Mutations in an antibody Fv directed against Microlunatus barstar

The target is barstar (barnase inhibitor) from Microlunatus.

Target sequence: MSGLRGGVRRVLGPAEEVGALLAEDGWDVGLVPRAGDDAALWDGLTSALALPGWFGRNLDALEEALHDLERPTALVVAAWWAYATARPDRWASLLELLTGRSAEEPPLLVVLAD

Starting Fv, with heavy and light chains each numbered sequentially: VH: QVQLVQSGAEVKKPGSSVKVSCKASGGTSNINDISWVRQAPGQGLEWMGWISASADYTNYAQKFQGRVIITADESSNTAYMELNSLKSEDTAVYYCAKRLPASPESKYIIRSSPLDIWGQGTMVTVSS VL: DIVLTQTPLSLPVSLGDQASISCRSSQSLLHSNGNTYLHWYLQKPGQSPKLLIYKVSNRLSGVPDRFSGSGSGTDFTLKISRVEAEDLGVYFCSQTLRGNRYTFGAGTKLELK

Backbone model:
Amino acid sequence: MSGLRGGVRRVLGPAEEVGALLAEDGWDVGLVPRAGDDAALWDGLTSALALPGWFGRNLDALEEALHDLERPTALVVAAWWAYATARPDRWASLLELLTGRSAEEPPLLVVLAD
Amino acid sequence: QVQLVQSGAEVKKPGSSVKVSCKASGGTSNINDISWVRQAPGQGLEWMGWISASADYTNYAQKFQGRVIITADESSNTAYMELNSLKSEDTAVYYCAKRLPASPESKYIIRSSPLDIWGQGTMVTVSS
Amino acid sequence: DIVLTQTPLSLPVSLGDQASISCRSSQSLLHSNGNTYLHWYLQKPGQSPKLLIYKVSNRLSGVPDRFSGSGSGTDFTLKISRVEAEDLGVYFCSQTLRGNRYTFGAGTKLELK
């Protein structure tokens, strides 16, 4: 727990339990529910990051939103395999964007959960 | 219930430094998200900065940038605030505080939670 | 930084009076997520601040219902319907719109006439 910085991690366990532990540790936590298609993914990201209704729902808009984070943030992606198998090329692009941002400040921790 | 217990009052000379401690105890307490706020006698509250020990991240108010150092020791569950180059204007009560935790029932967006748990305060007097 | 301006700075009352305290923000405290990050504290003499109301109107557990908060955008009000002796002290508004720079109003001292 001490010295945990941003990054991308895979965990075994329910997203809700991991999210609760991170919240107790002082992270701003957003939960992305299982997403089987693009619409569900963007709905989930919008909710998890508390993005405005005019959010552009594309990777460029997401990158800008992630750049504007003001506190250490944990993004917990539930059942991450669902989108990764449905849209593997888009998942790879999303993961690349998240991985790049997770190395910046304020820390972004991305948790890929069951 | 979580409690924050701070070190005792200090009297300092101008130009010196002070280091105030803040120990978390009770419940499932931790020191991973601690803010520091000060209050000069008879005056309002002034946010100084905060630390996320779990994220290895600190942020300071611009007024204190370069003079304040906020640290945490997770093994002793204690946060510290050190203020350097003290002036008489730094005479104040210094508080540590934790923000209100997220509700388990909501979606996990706890962005911008207010400070809820406060230490008892540490009086620091700077006089020649 | 976001400046919070409280009025009045001193509010003399008799017990049983209604009291109304204003807080004005230099910019909107409405976040794009629909929440408004304006909070109210009471500080009694010799004590640490105590959070009463968060996000404009939400009372913490144990805060009496005679306390109510209202407002939007830049203008906010804390009301006490019937002031009791335990309510005396200094009231602060506070904002947390940007999660890394909290600011406070200068305070309103609620005191007996």

All structures and binding effects described here are computed predictions and have not been measured in the laboratory.

1. Heavy S52N + heavy I109F + light N100S. Heavy S52 in CDR-H2 grazes target P72, heavy I109 in CDR-H3 forms a backbone hydrogen bond with target V29, and light N100 in CDR-L3 packs against target E70. Built from the starting Fv, this mutant is predicted to be the stronger binder and becomes the working design. Heavy N52 hydrogen-bonds to the target G26 backbone, and heavy F109 trades the backbone bond for packing against target V29, G30, A48 and L49. Light S100 only brushes target E70, and heavy S54 loses its bond to the target D25 backbone. The longer amide and broad ring may outweigh these losses, although their effects are not separated here.

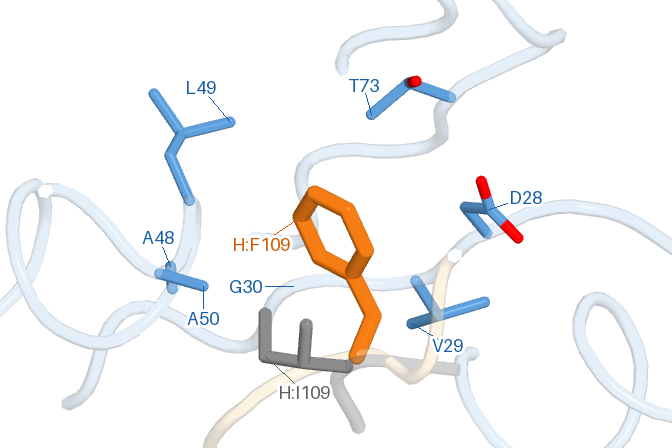
Heavy I109F near target V29, G30, A48 and L49, with the old side chain in gray, the new one in orange and target residues in blue. Only one of the repeated predictions is pictured each time, with dashes for its possible hydrogen bonds; the text follows the consensus of the predictions, so the two can differ.

2. Heavy D33S + heavy Y108V. Heavy D33 in CDR-H1 lies against target G26, while heavy Y108 in CDR-H3 has only marginal contact with target V29. Predicted binding goes down sharply, and the working design is kept. The mutant cannot be placed on the target with confidence. Both side chains shrink, and either could be supporting its loop.

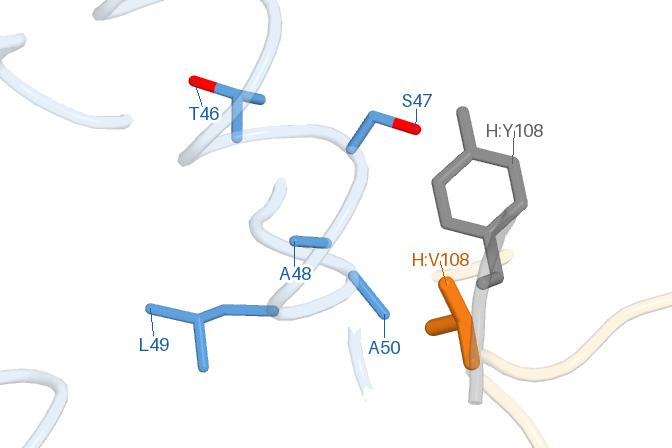
Heavy Y108V near target S47, A48 and L49, with the mutant laid onto the earlier design's pose.

3. Heavy I110M. This CDR-H3 isoleucine lightly touches target D28. In the modelled complex, the mutant binds about as favorably as the working design, and it is not adopted. Methionine makes the same faint contact, while heavy F109 stops packing against target A48. The position appears to tolerate another hydrophobic side chain of similar size.

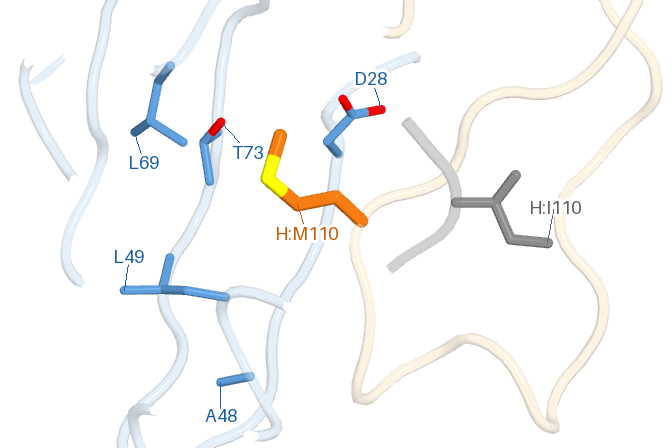
Heavy I110M near target D28, L49 and L69.

4. Heavy Y108L. The tyrosine, which just reaches target V29, is now replaced on its own. Should the binder carry this mutation, its affinity is expected to fall steeply, so tyrosine stays. No reliable pose emerges. The faint original contact does not explain so large a loss, but the aromatic ring or its hydroxyl may help organize CDR-H3 in a way that leucine cannot.

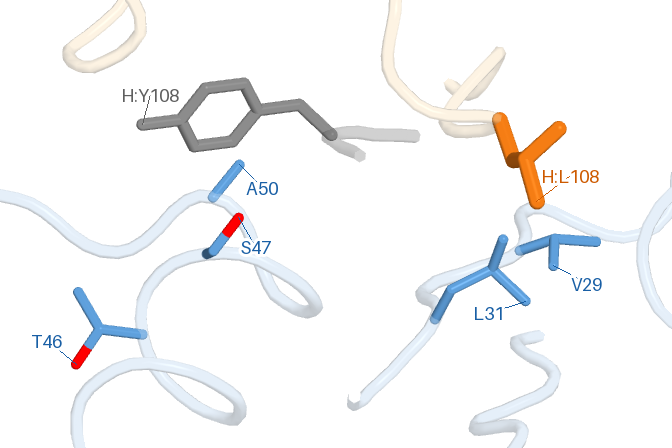
Heavy Y108L near target V29, L31 and S47, with the mutant laid onto the earlier design's pose.

5. Heavy N52A. The asparagine introduced in mutant 1 hydrogen-bonds to the target G26 backbone. Built from the working design, this mutant is the weaker binder by prediction and is set aside. Its position on the target is uncertain. Alanine has no side-chain group able to make the bond, which suggests that the amide helps anchor CDR-H2.

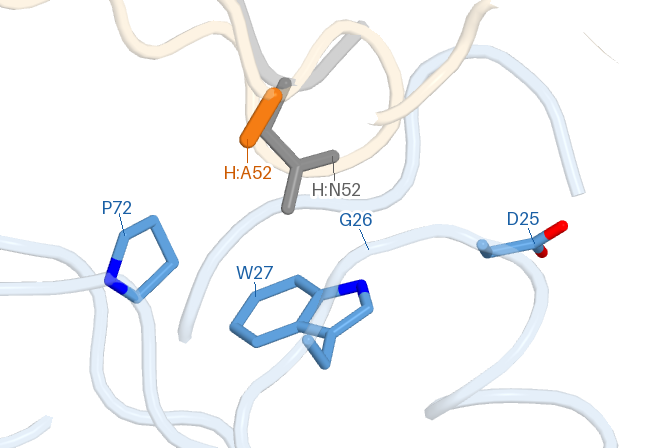
Heavy N52A near target D25, G26 and W27.

6. Heavy Y108R + heavy F109M + light Y102T. Heavy Y108 grazes target V29, heavy F109 packs against target V29, G30, A48 and L49, and light Y102 in CDR-L3 brushes target R71. Computed binding drops greatly, and none of the mutations is retained. The model finds no dependable arrangement of the complex. Every change removes an aromatic ring, though mutant 4 suggests that losing heavy Y108 could suffice.

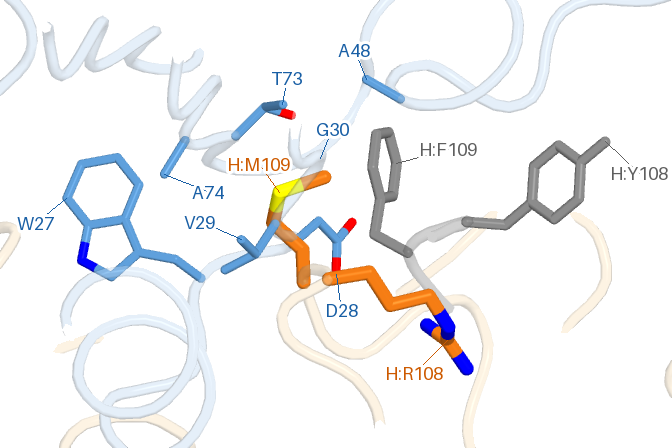
Heavy Y108R + heavy F109M near target V29, G30 and A48, with the mutant laid onto the earlier design's pose.

7. Heavy D33W + heavy F109R + light S32N. Heavy D33 rests on target G26, heavy F109 covers the largely nonpolar patch around target V29 and L49, and light S32 in CDR-L1 meets target P52. In simulation, the mutant binds far less favorably than the working design, which stands. No pose is trustworthy. Tryptophan may crowd target G26, or arginine may suit the nonpolar patch poorly, but no single cause can be assigned.

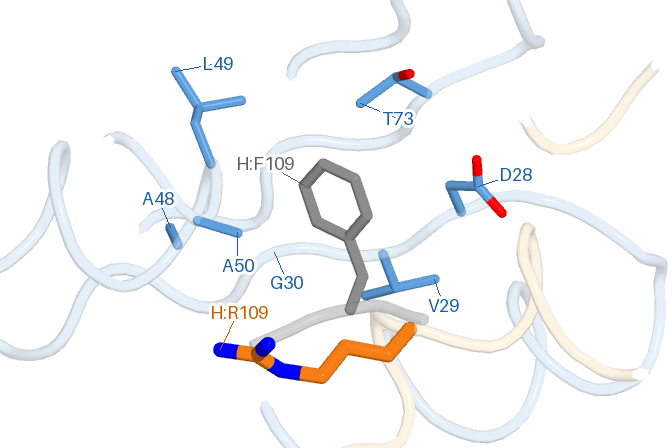
Heavy F109R near target D28, V29, A48 and L49, with the mutant laid onto the earlier design's pose.

8. Heavy W50E + heavy K107N + heavy R111Y. Heavy W50 in CDR-H2 packs against target R71 and P72. In CDR-H3, heavy K107 skims target E16, and heavy R111 makes slight contact with target D28, L49, L69 and R71. With these mutations, affinity is predicted to fall markedly, and they are discarded. The binding geometry is unresolved. Glutamate cannot supply tryptophan's flat packing surface, and the loss of positive charge near acidic target residues may also contribute.

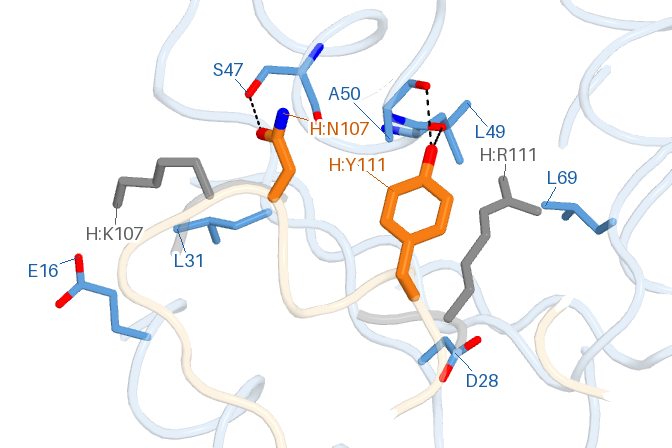
Heavy R111Y + heavy K107N near target E16, D28, L49 and L69.

9. Light T96D. This CDR-L3 threonine has no persistent contact with the target. Built from the working design, the mutant is predicted to be much the stronger binder and takes its place. The aspartate makes no steady target contact either, but CDR-H3 engages differently. Heavy A102 now packs against target A23, and heavy Y108 forms a backbone hydrogen bond with target L31 and packs against target P33. Heavy R99 gives up its salt bridge to target D28 and its packing on target R71, and heavy F109 leaves target V29. The effect is presumably indirect, perhaps because the new negative charge repositions the arginine-containing CDR-H3.

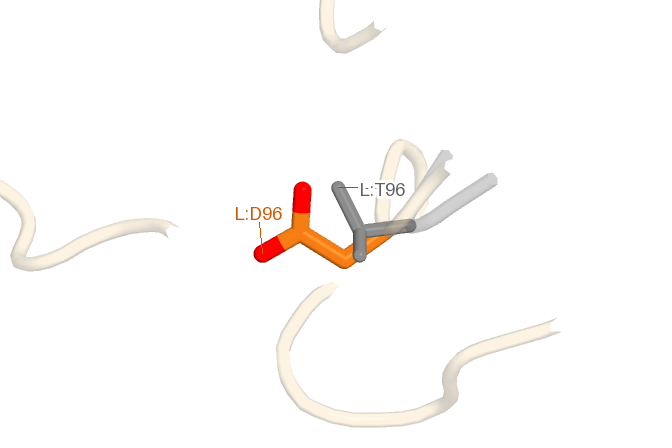
Light T96D, with no target residue close enough to be drawn.

10. Heavy D116F + light N33H. Heavy D116 in CDR-H3 has no lasting target contact, and light N33 in CDR-L1 only grazes target A50. Predicted binding goes up, and both mutations enter the working design. Light H33 packs against target A50, plausibly because its ring offers the methyl group more surface. Heavy F116 stays clear of the target, so any contribution from it is likely indirect. Neither mutation is tested alone.

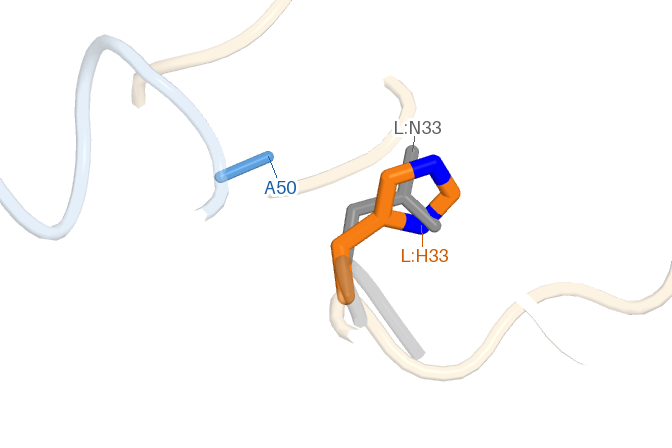
Light N33H beside target A50.

11. Light G99Y. The backbone of this CDR-L3 glycine hydrogen-bonds to target R71. In the computed complex, the mutant binds much less favorably than the working design, so glycine is kept. Tyrosine packs against target E70, and its backbone bonds to that residue instead. Heavy F109 and I110 gain packing on target V29 and L31, respectively, but heavy Y57, Y108 and F109 lose it on target E105, L31 and A50, respectively. Glycine probably permits a close approach or loop shape that a bulky residue disturbs.

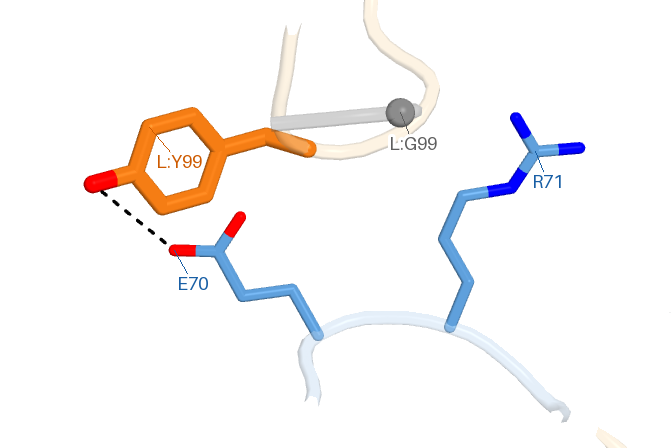
Light G99Y beside target E70 and R71.

12. Heavy D33S + heavy Y57H. Heavy D33 contacts target G26, and heavy Y57 in CDR-H2 packs against target P72, E105, P106 and P107. Should the binder carry this pair, its predicted affinity falls substantially, and the working design is unchanged. The pose shifts, with heavy S33 hydrogen-bonding to target E24 and heavy H57 to target D25. Heavy W50 moves from target R71 to D25, and heavy N32 loses its hold on target D25. The new bonds seem a poor exchange for aromatic packing on the proline-rich surface, though either mutation could drive the shift.

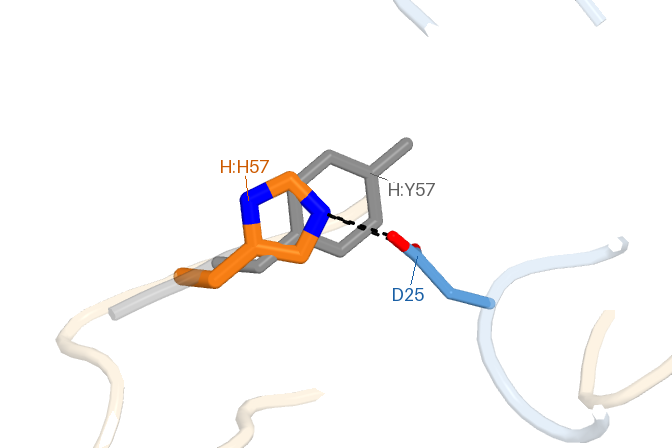
Heavy Y57H beside target D25, with the old binder laid onto the new pose.

13. Heavy R111K. In the current working design, this arginine packs against target D28 and forms a salt bridge with it, despite lying near the like charge of target R71. The lysine mutant is computed to be by far the weaker binder and is dropped. Lysine scarcely reaches target D28, heavy N32 no longer packs against target D25, and light G99 loses its bond to target R71. Since charge is preserved, the reach and planar hydrogen-bonding geometry of arginine are probably what matter.

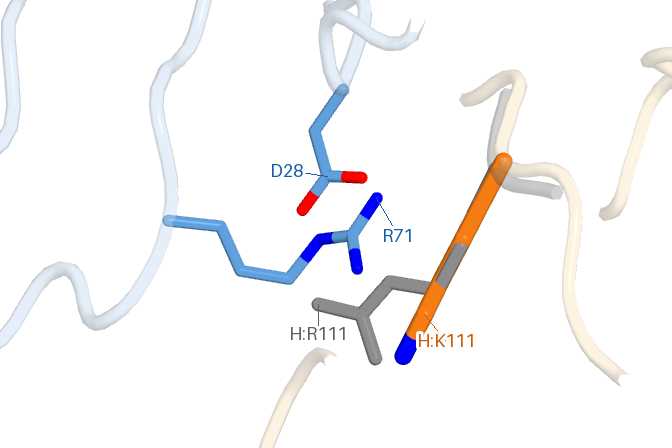
Heavy R111K near target D28 and R71.

14. Heavy S54N + heavy F109R. Heavy S54 in CDR-H2 makes a backbone hydrogen bond with target L4, bonds to target W27 and packs against target D25. Heavy F109 now rests against target D28 and A50. Modelled binding goes down a long way, and neither mutation is carried forward. Heavy N54 keeps the serine's contacts and adds packing on target L4, while heavy R109 forms a salt bridge with target D28 and packs against target L49 and L69. However, heavy A55 and A102 lose their packing on target P107 and A23, respectively, and heavy Y108 loses its backbone bond with target L31. Accommodating either new side chain may displace its neighbors.

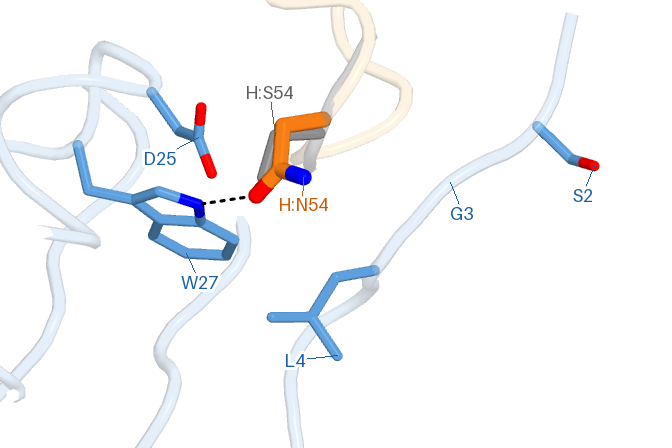
Heavy S54N near target L4, D25 and W27.

15. Heavy R99W + heavy R111Y. Heavy R99 in CDR-H3 hydrogen-bonds to the target G26 backbone, heavy R111 pairs with target D28, and both lie near target R71. In simulation, the mutant binds far less favorably than the working design, so both arginines remain. No credible pose is obtained. Any relief of repulsion from target R71 is apparently outweighed by lost polar contacts or added bulk, consistent with the sensitivity of heavy R111 in mutant 13.

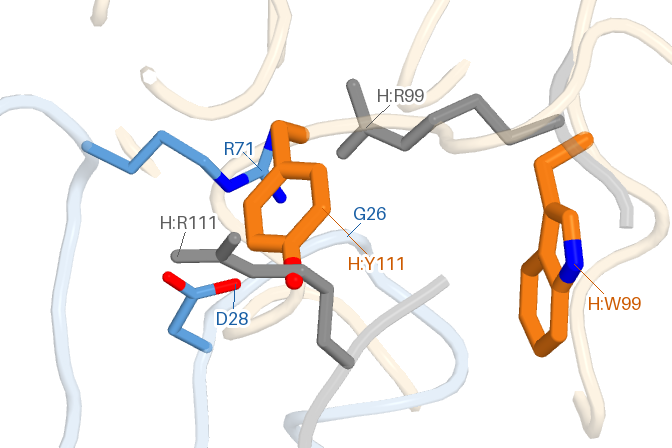
Heavy R111Y + heavy R99W near target G26, D28 and R71, with the mutant laid onto the earlier design's pose.

16. Heavy S112M + light H33Y. Heavy S112 in CDR-H3 brushes target A23, and light H33 packs against target A50. With this pair, affinity is expected to fall, and the working design is retained. Heavy M112 only skims target A23, E24 and G26, while light Y33 preserves the packing on target A50. Heavy N52 loses a bond to the target D25 backbone, and heavy Y108 and light S32 lose packing on target L31 and P52, respectively. The larger side chains may nudge the loops out of place.

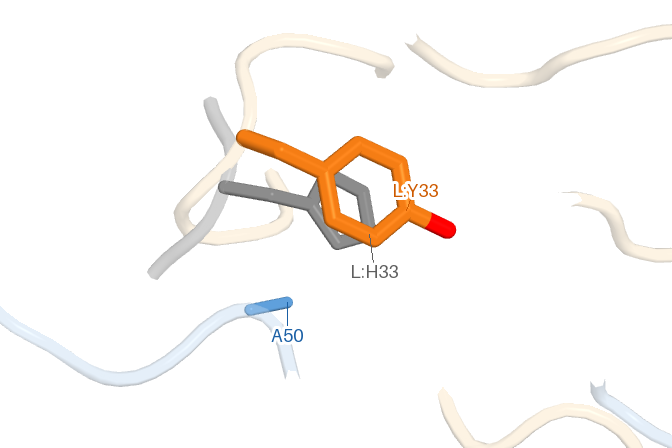
Light H33Y beside target A50.

17. Heavy D33N + heavy R111M. Heavy D33 lies against target G26, and heavy R111 forms the salt bridge with target D28. Built from the working design, this mutant is predicted to be much the weaker binder and is not kept. It has no well-defined pose. Both mutations remove a charge while roughly preserving size. Losing the salt bridge could be enough, so the part played by heavy D33 remains open.

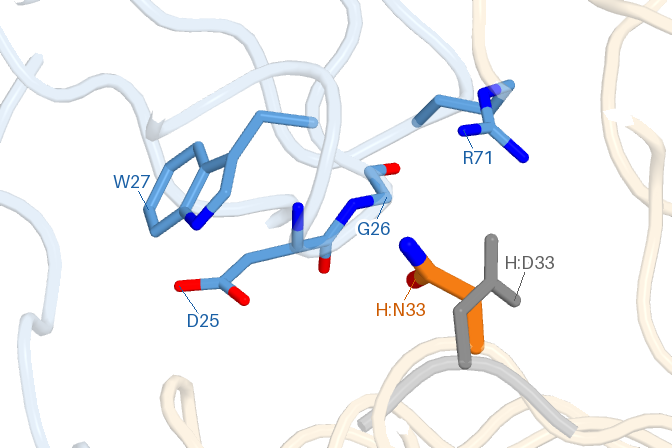
Heavy D33N near target G26, W27 and R71, with the mutant laid onto the earlier design's pose.

The best design overall is mutant 10, which carries heavy S52N + I109F + D116F and light N33H + T96D + N100S. It has a confidently modelled interface and is predicted to bind far better than the starting Fv.

Final sequence: VH: QVQLVQSGAEVKKPGSSVKVSCKASGGTSNINDISWVRQAPGQGLEWMGWINASADYTNYAQKFQGRVIITADESSNTAYMELNSLKSEDTAVYYCAKRLPASPESKYFIRSSPLFIWGQGTMVTVSS VL: DIVLTQTPLSLPVSLGDQASISCRSSQSLLHSHGNTYLHWYLQKPGQSPKLLIYKVSNRLSGVPDRFSGSGSGTDFTLKISRVEAEDLGVYFCSQDLRGSRYTFGAGTKLELK

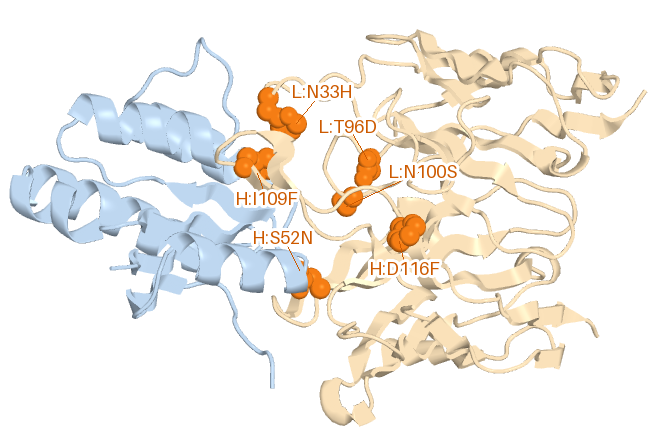
The whole final complex, with the target in pale blue, the binder in pale orange and side chains that differ from the start as orange spheres.

The predictions favor a binder that meets target D25 to D28 with well-placed polar groups. Heavy N30, N32, N52, S54 and R99 provide hydrogen bonds there, and target D28 is best served by arginine at heavy 111. Along the adjoining target strand, heavy I110 and Y108 make backbone bonds with target V29 and L31. Tyrosine is preferred at heavy 108, and the favored design has phenylalanine at heavy 109. Aspartate at light 96 appears to help seat this loop without contacting the target steadily.

Around this center, the modelled interface places aromatic heavy W50 and Y57 on the surface formed by target R71, P72, P106 and P107, and light H33 on target A50. Light G99 allows a backbone bond to target R71. Heavy D56 and light R98 form salt bridges with target R5 and E70, respectively, although neither is tested by mutation.

The predictions most clearly disfavor leucine at heavy 108, lysine at heavy 111, alanine at heavy 52 and tyrosine at light 99. Replacing heavy D33, W50, Y57, R99 or F109 also accompanies large predicted losses, but only in combination with other mutations. New hydrogen bonds or salt bridges are not favored when they come at the cost of established contacts elsewhere.